Substitutions in a minibinder against YmcA

The target is the cell fate regulator YmcA from Enterococcaceae.

Target sequence: MTIAEEFEKNPQVADALANVLEKLEANSVIKEFRDISKKVEDHEGLRQLTERIKVEQKNAVQCAHYGKPEAEKLAKQEADRLTEEFDQHPLVIRYREKLVEANDLLQHLTNKIERDFNDQLEEKLDDLDNLGKEAK

Starting binder sequence: SVRDNILEYIDNEEEPEGINPEDPSQFEAFFRLLIRRILRALVRIFQTKGPEAAARILREVEALL

This is the structural model for those sequences.
């Protein structure tokens, strides 16, 4: 049985989930992260830069394999230089800022769900303890 | 049962790896992780408290958004 079939039998759950998904799509933190992620993904200069970094990292591995430590050092130094250029790019800086905000939202929602679950479990355990006292 | 079917859905999807800043498709990975965590929590509440409690928790999540 699929998730859709389960929701047909529980419309209050299906409706509540649909509302959450609608709010996620409209959430400003989610939208801003989506927008900057697309800009970074579509940026030709950043794409070329990541490709150059991969090439120099591969060169370093090859140099290490063939026992050429000075050439390995030069390839690692160039990969590091290119990585610094990538890290300082204004779009990458903004991307990482929005990534942090998005991860904070994810953590906040996760913590809320876990707290509410644990609180309801403690309340149920208290009810069972009280029922046991009445039986005595 | 509803609990069994939700558990089967969750068990068939592995949690995505962490977000890789060098991969420009990180939004899809993030959104998938977010949805998966909501669904996993839904399954746990459904198992222990039933559909009414699950809907209540989802409304509280909605209020944070």
């Amino acid at each position: 049985m699929t998730i859709a079939e389960e929701f047909e039998k529980n419309p209050q759950v299906a409706d509540a989930l649909a509302n959450v998904l609608e709010k996620l799509e409209a959430n400003s933190v989610i939208k801003e992260f989506r927008d900057i992620s697309k800009k970074v993904e579509d940026h030709e200069g950043l794409r070329q830069l990541t490709e150059r970094i991969k090439v120099e990292q591969k060169n370093a591995v090859q140099c290490a394999h063939y026992g050429k430590p000075e050439a390995e050092k030069l390839a690692k130094q160039e990969a590091d230089r290119l990585t610094e250029e990538f890290d300082q790019h204004p779009l990458v800086i903004r991307y990482r800022e929005k990534l942090v905000e998005a991860n904070d939202l994810l953590q906040h929602l996760t913590n809320k769900i876990e707290r509410d679950f644990n609180d309801q479990l403690e309340e149920k355990l208290d009810d069972l303890d009280n029922l046991g006292k009445e039986a005595k | 049962s509803v609990r069994d079917n939700i558990l089967e859905y969750i068990d068939n999807e592995e949690e995505p790896e962490g977000i890789n800043p060098e991969d420009p498709s990180q939004f899809e990975a993030f959104f998938r992780l977010l949805i998966r965590r909501i669904l996993r929590a839904l399954v746990r509440i459904f198992q222990t408290k039933g559909p009414e409690a699950a809907a209540r928790i989802l409304r509280e999540v909605e209020a944070l958004l």

All structures and binding effects described here are computed predictions, not measurements.

Does the p.Pro51Ser variant bind the target more tightly than the starting design does?

Prediction: No, less tightly. Pro51, in the binder's third helix, rests against target Asn10. Serine keeps that contact and adds a hydrogen bond, which may not repay the cost of taking a polar group out of water. The starting design stays.

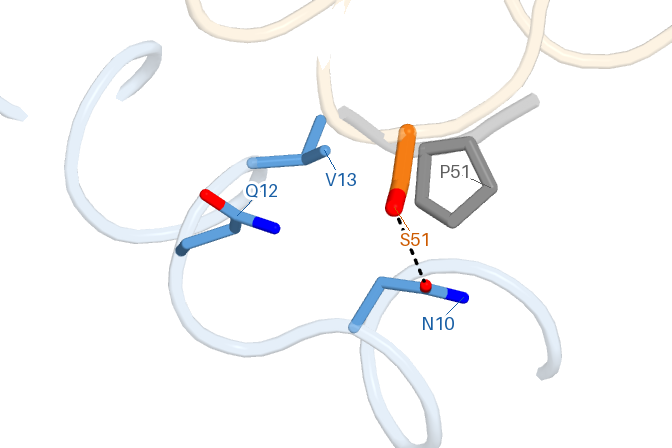
The p.Pro51Ser site beside target Asn10, Gln12 and Val13, with the old side chain gray, the new one orange and target residues blue. Here and below, any dashes link polar atoms that lie close in one sampled model; the discussion ignores those that don't recur across predictions.

Is p.Leu42His an improvement over the starting design for binding the target?

Prediction: No, it is a large step backward. Leu42, in the binder's second helix, lies against target Phe7 and Val13. Histidine reaches both, but the binder shifts, and its Gln26 and Phe30 lose contacts while its Glu28 and Phe31 gain others. A polar ring probably suits this hydrophobic patch poorly, and the substitution is dropped.

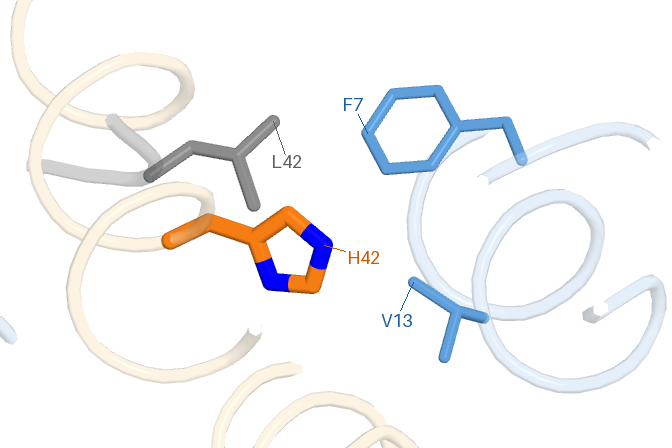
The p.Leu42His site with target Phe7 and Val13.

Does p.Ser1Gln hurt binding?

Prediction: No, binding is essentially unchanged. Neither serine nor glutamine at the binder's amino terminus makes lasting contact with the target, which likely explains the indifference. Serine stays.

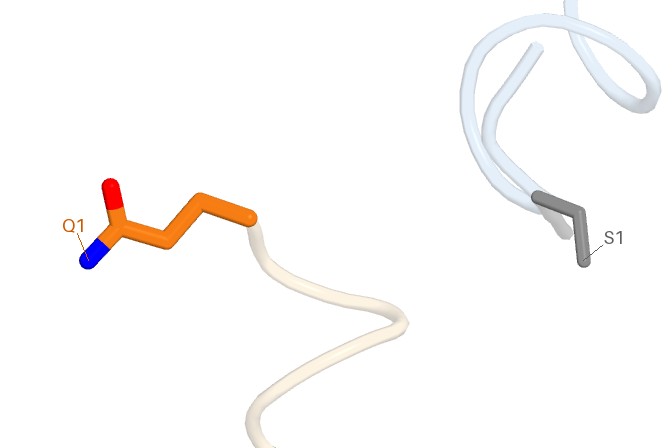
The p.Ser1Gln site, with the old binder laid onto the new pose and no target residue close enough to draw.

How is the thermodynamic favourability of binding affected by p.Pro21Phe + p.Glu60Trp?

Prediction: It goes down. In the binder's loop, Phe21 meets target Leu99 and forms a backbone hydrogen bond to target Tyr95, which proline only grazes. In the third helix, Trp60 gives up glutamate's salt bridge to target Lys112 and hardly reaches target Gln120. The binder also shifts, parting its Ile57 from target Asp116. The lost bridge may matter, but the trial cannot separate the substitutions, and neither is kept.

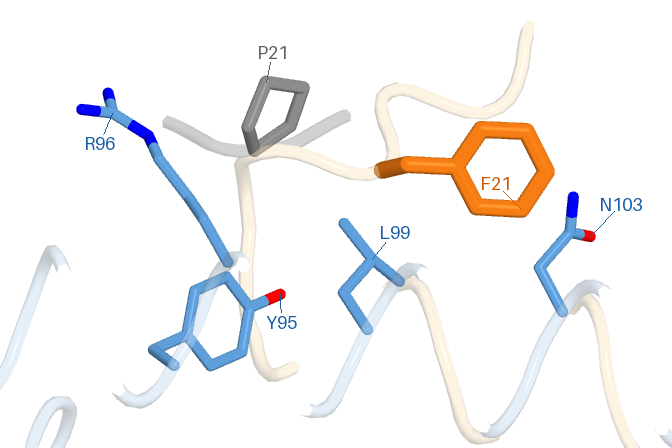
The p.Pro21Phe site with target Tyr95, Arg96, Leu99 and Asn103.

Does the p.Lys49Phe variant bind more tightly than the starting design does?

Prediction: Yes, more tightly. At the end of the binder's second helix, Lys49 touches target Gln120 and hydrogen-bonds to its backbone. Phenylalanine trades that bond for contact with target Phe117, Gln120, Leu121 and Lys124. Its ring plausibly buries more nonpolar surface, including the carbon stems of the polar side chains. This becomes the best design so far.

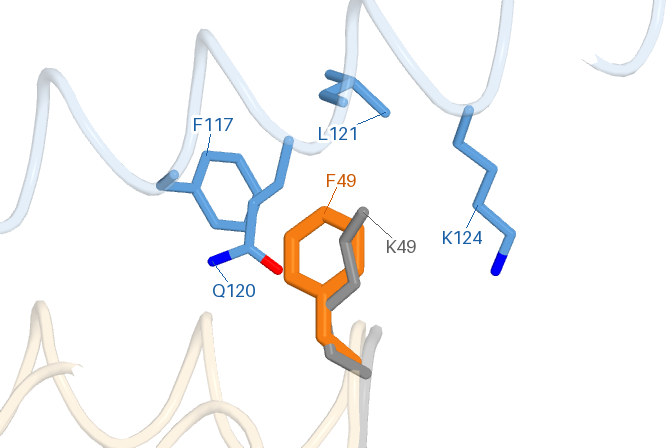
The p.Lys49Phe site with target Phe117, Gln120, Leu121 and Lys124.

Is p.Glu22His + p.Glu52Ser + p.Leu64Val an improvement over the best design so far?

Prediction: No, it is on par. Binder loop residue 22 exchanges a salt bridge with target Arg96 for a hydrogen bond. In the third helix, residue 52 skims target Gln12 either way, and the shorter Val64 draws back from target Leu109 and Lys112. Contacts gained elsewhere may offset these losses. None of the three is carried forward.

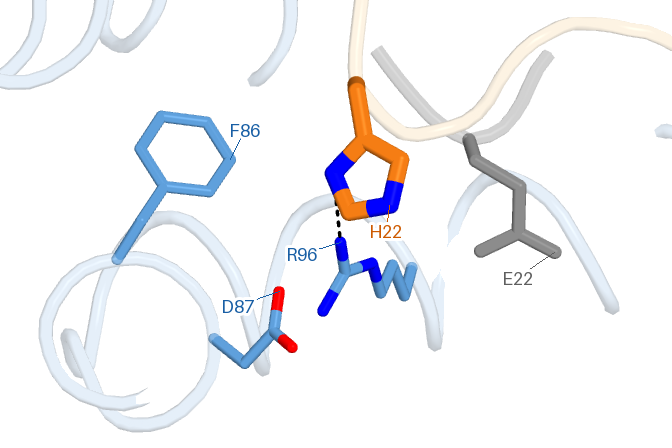
The p.Glu22His site with target Phe86, Asp87 and Arg96, the old binder laid onto the new pose.

Does p.Val2Lys + p.Phe27Gly hurt binding?

Prediction: No, it helps. In the binder's first helix, Lys2 reaches target Ala18, whereas valine has no steady partner. In the second, Gly27 gives up the ring that lies against target Phe33, Arg34 and Ser37. Binder Arg3 now meets target Ala14, and binder Ile6 meets target Phe7 and Leu17. Closer engagement of the first helix may explain the gain, though neither substitution can be credited alone. Both are kept.

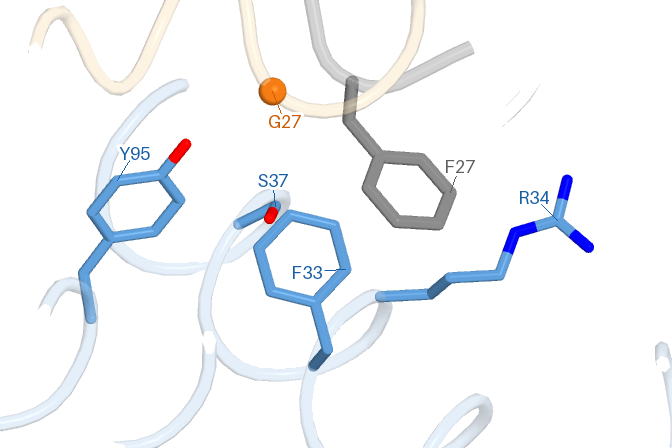
The p.Phe27Gly site with target Phe33, Arg34, Ser37 and Tyr95.

How does p.Ile45Val affect the thermodynamic favourability of binding?

Prediction: It is unaffected. Both branched hydrophobic side chains touch target Phe117 from the binder's second helix, so isoleucine's extra carbon appears dispensable. The best design so far stands.

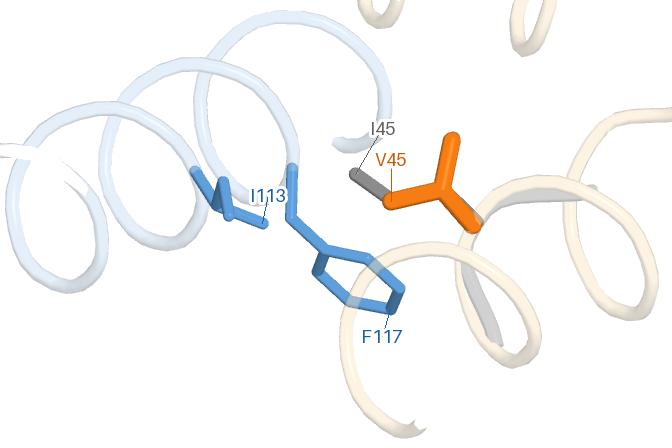
The p.Ile45Val site with target Ile113 and Phe117.

Does the p.Leu42Ile variant bind more tightly than the best design so far?

Prediction: No, just as tightly. In this design binder Leu42 sits against target Leu17 and Ile113, and isoleucine does the same. Set beside the histidine result, this suggests that hydrophobic character matters more here than where the side chain branches. Leucine stays.

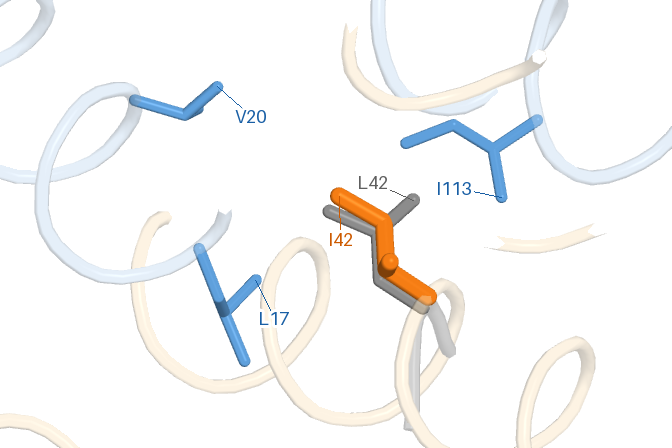
The p.Leu42Ile site with target Leu17, Val20 and Ile113.

Is p.Leu7Ala + p.Phe49Leu an improvement for binding the target?

Prediction: No, it is a step backward. Alanine in the binder's first helix loses leucine's contact with target Phe7. Binder Leu49 keeps the ring's partners and adds a backbone hydrogen bond to target Lys124. Both side chains shrink and may bury less surface, but the loss cannot be pinned on either. The pair is dropped.

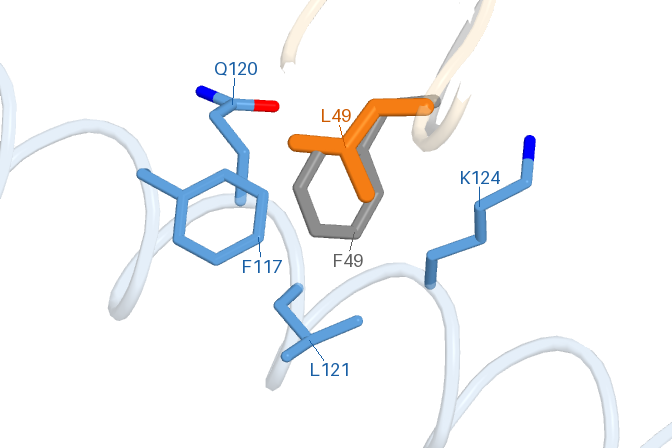
The p.Phe49Leu site with target Phe117, Gln120, Leu121 and Lys124.

Does p.Arg44Glu + p.Pro51Leu hurt binding?

Prediction: No, binding is about the same. Residue 44, in the binder's second helix, leans on target Phe117 with either charge, perhaps through its carbon stem. Binder residue 51 moves from target Asn10 to Gln12 and, unlike serine, remains nonpolar. Neither substitution is kept.

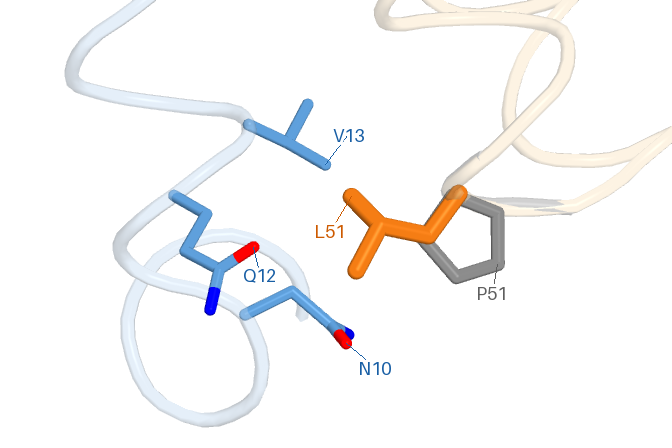
The p.Pro51Leu site with target Asn10, Gln12 and Val13.

How is the favourability of binding affected by p.Ala53Thr?

Prediction: It is essentially unaffected. Residue 53, in the binder's third helix, touches target Gln120 before and after. Threonine's hydroxyl finds no hydrogen bond on the target and seems to add little. Alanine stays.

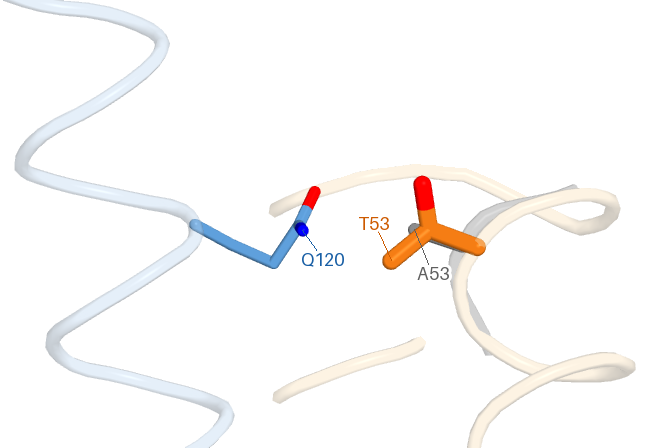
The p.Ala53Thr site with target Gln120.

Does the p.Arg56Asn variant bind more tightly than the best design so far?

Prediction: No, just as tightly. Arg56, in the binder's third helix, hydrogen-bonds to target Gln120, while the shorter asparagine has no lasting contact. That bond is apparently worth little, possibly because water can replace it. Arginine stays.

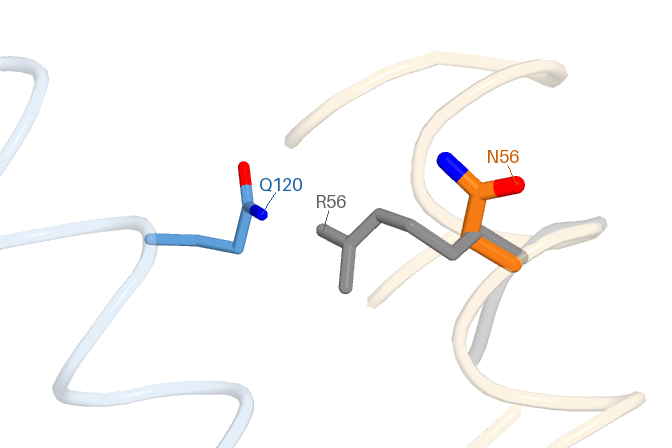
The p.Arg56Asn site with target Gln120.

Is p.Gln47Val + p.Glu62Ser an improvement over the best design so far?

Prediction: No, it is on par. In the binder's second helix, Val47 loses glutamine's faint contact with target Ile3 and Glu6. In the third, Ser62 replaces a salt bridge to target Lys23 with hydrogen bonds to target Asn19 and Lys23, plausibly an even trade. Neither is carried forward.

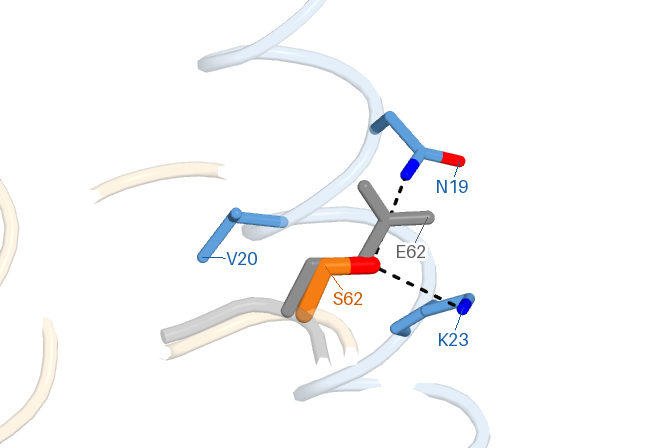
The p.Glu62Ser site with target Asn19, Val20 and Lys23.

Does p.Thr48Met hurt binding?

Prediction: No, binding is essentially unchanged. Both side chains meet target Phe117 from the binder's second helix. Met48 adds a backbone hydrogen bond to target Lys124, and the contacts do not explain why this brings no gain. Threonine stays.

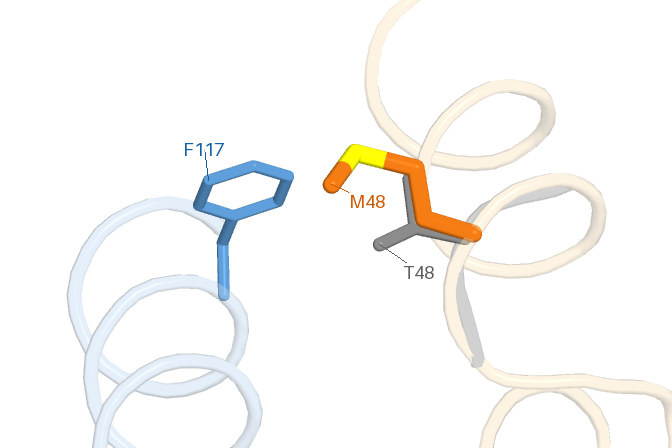
The p.Thr48Met site with target Phe117.

How is the thermodynamic favourability of binding affected by p.Lys2Leu + p.Leu7Pro + p.Ile45Val?

Prediction: It goes up. Binder residue 2 leaves target Ala18 for Leu21 and Glu25, with a backbone hydrogen bond to the latter. Binder Pro7 loses target Phe7 and only brushes Ala4, while binder Val45 keeps target Phe117. Along the first helix, binder Ile6 moves to target Leu21, binder Ile10 gains target Ala4, and binder Asp11 hydrogen-bonds to the backbone of target Ile3. Since p.Ile45Val alone is neutral, the gain probably comes from this reseated helix, though the shares of Leu2 and Pro7 are unknown. All three are kept.

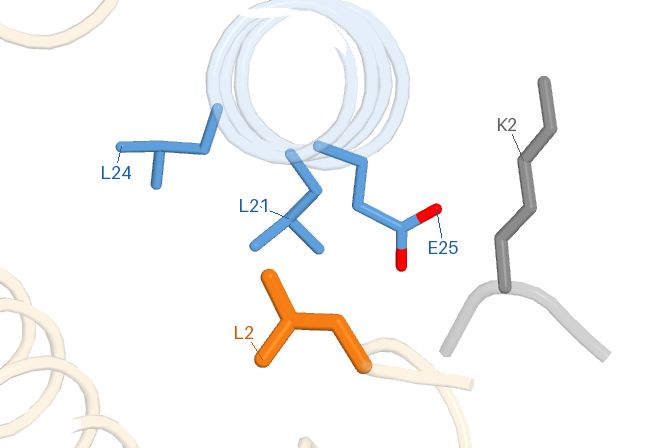
The p.Lys2Leu site with target Leu21, Leu24 and Glu25, the old binder laid onto the new pose.

Does the p.Arg3Leu + p.Phe46Tyr variant bind more tightly than the best design so far?

Prediction: No, just as tightly. In the binder's first helix, Leu3 settles against target Leu21, which arginine only skims. In the second, Tyr46 keeps target Glu6 and Phe7, swaps target Val13 for Ile3, and hydrogen-bonds to Glu6. Binder Pro51 and Leu65 lose contacts, which may cancel the gains. Neither substitution is kept.

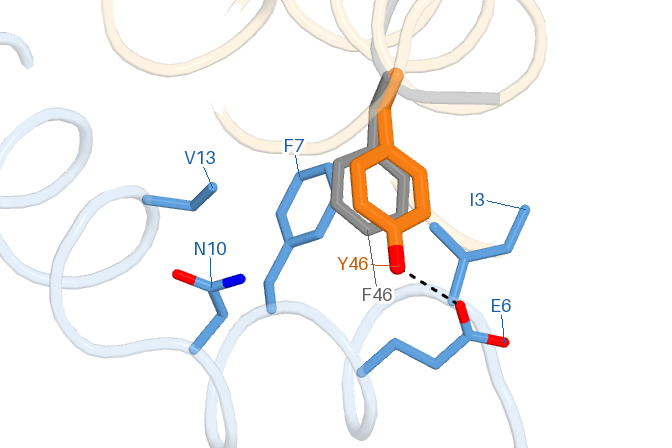
The p.Phe46Tyr site with target Ile3, Glu6, Phe7, Asn10 and Val13.

Is p.Pro51Ala + p.Ala53Leu an improvement over the best design so far?

Prediction: No, it is on par. Binder Ala51 preserves proline's contact with target Asn10, and binder Leu53 firms up a marginal contact with target Gln120. Extra hydrophobic bulk beside a polar residue may offer little. The pair is not kept.

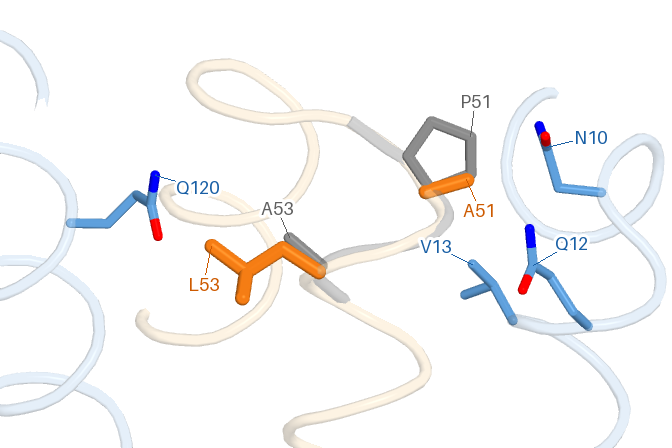
The p.Pro51Ala + p.Ala53Leu sites with target Asn10, Gln12, Val13 and Gln120.

The best design overall differs from the start by p.Val2Leu + p.Leu7Pro + p.Phe27Gly + p.Ile45Val + p.Lys49Phe. It is predicted to bind far better than the start, and its interface is modelled with confidence.

Its sequence: SLRDNIPEYIDNEEEPEGINPEDPSQGEAFFRLLIRRILRALVRVFQTFGPEAAARILREVEALL

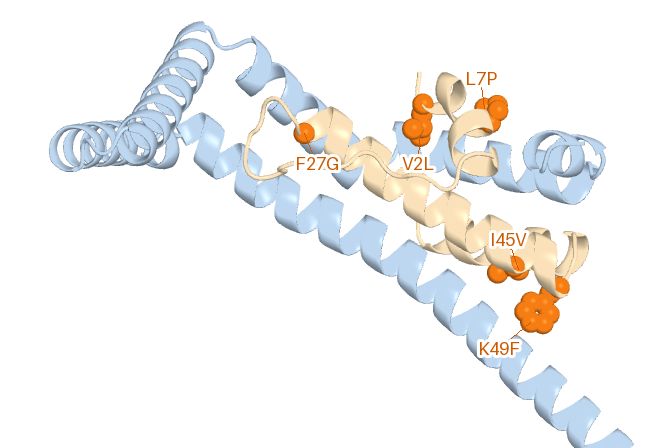
The whole final complex, with the target pale blue, the binder pale orange and side chains that differ from the start as orange spheres.

What does this target want from a binder?

The predictions favor broad hydrophobic contact from all three binder helices. The clearest preferences are in the second: an aromatic ring at position 49, against target Phe117, Gln120 and Leu121, and leucine or isoleucine at 42. Valine or isoleucine serves at 45. In the first helix, the favored arrangement puts binder Leu2 and Ile6 on target Leu21, and binder Ile10 and Asp11 beside target Ile3 and Ala4. Binder Leu2, Pro7 and Gly27 are supported only in combination with other substitutions.

The modelled interface also rests on nonpolar residues that no trial varies. Binder Phe31, Leu34 and Ile38 gather around target Leu106, while binder Leu58, Val61 and Leu65 together cover target Leu17, Val20, Leu24 and Leu109. Binder glutamates 22, 28, 60 and 62 pair with target Arg96, Arg34, Lys112 and Lys23 respectively, although those at 22 and 62 appear replaceable by hydrogen-bonding residues.

The predictions disfavor histidine at binder position 42 most strongly, and also serine at 51, smaller side chains at 7 and 49 together, and bulky aromatics at 21 and 60 together. They give little reward for a lone added hydrogen bond, and favor keeping the target's nonpolar surface well covered.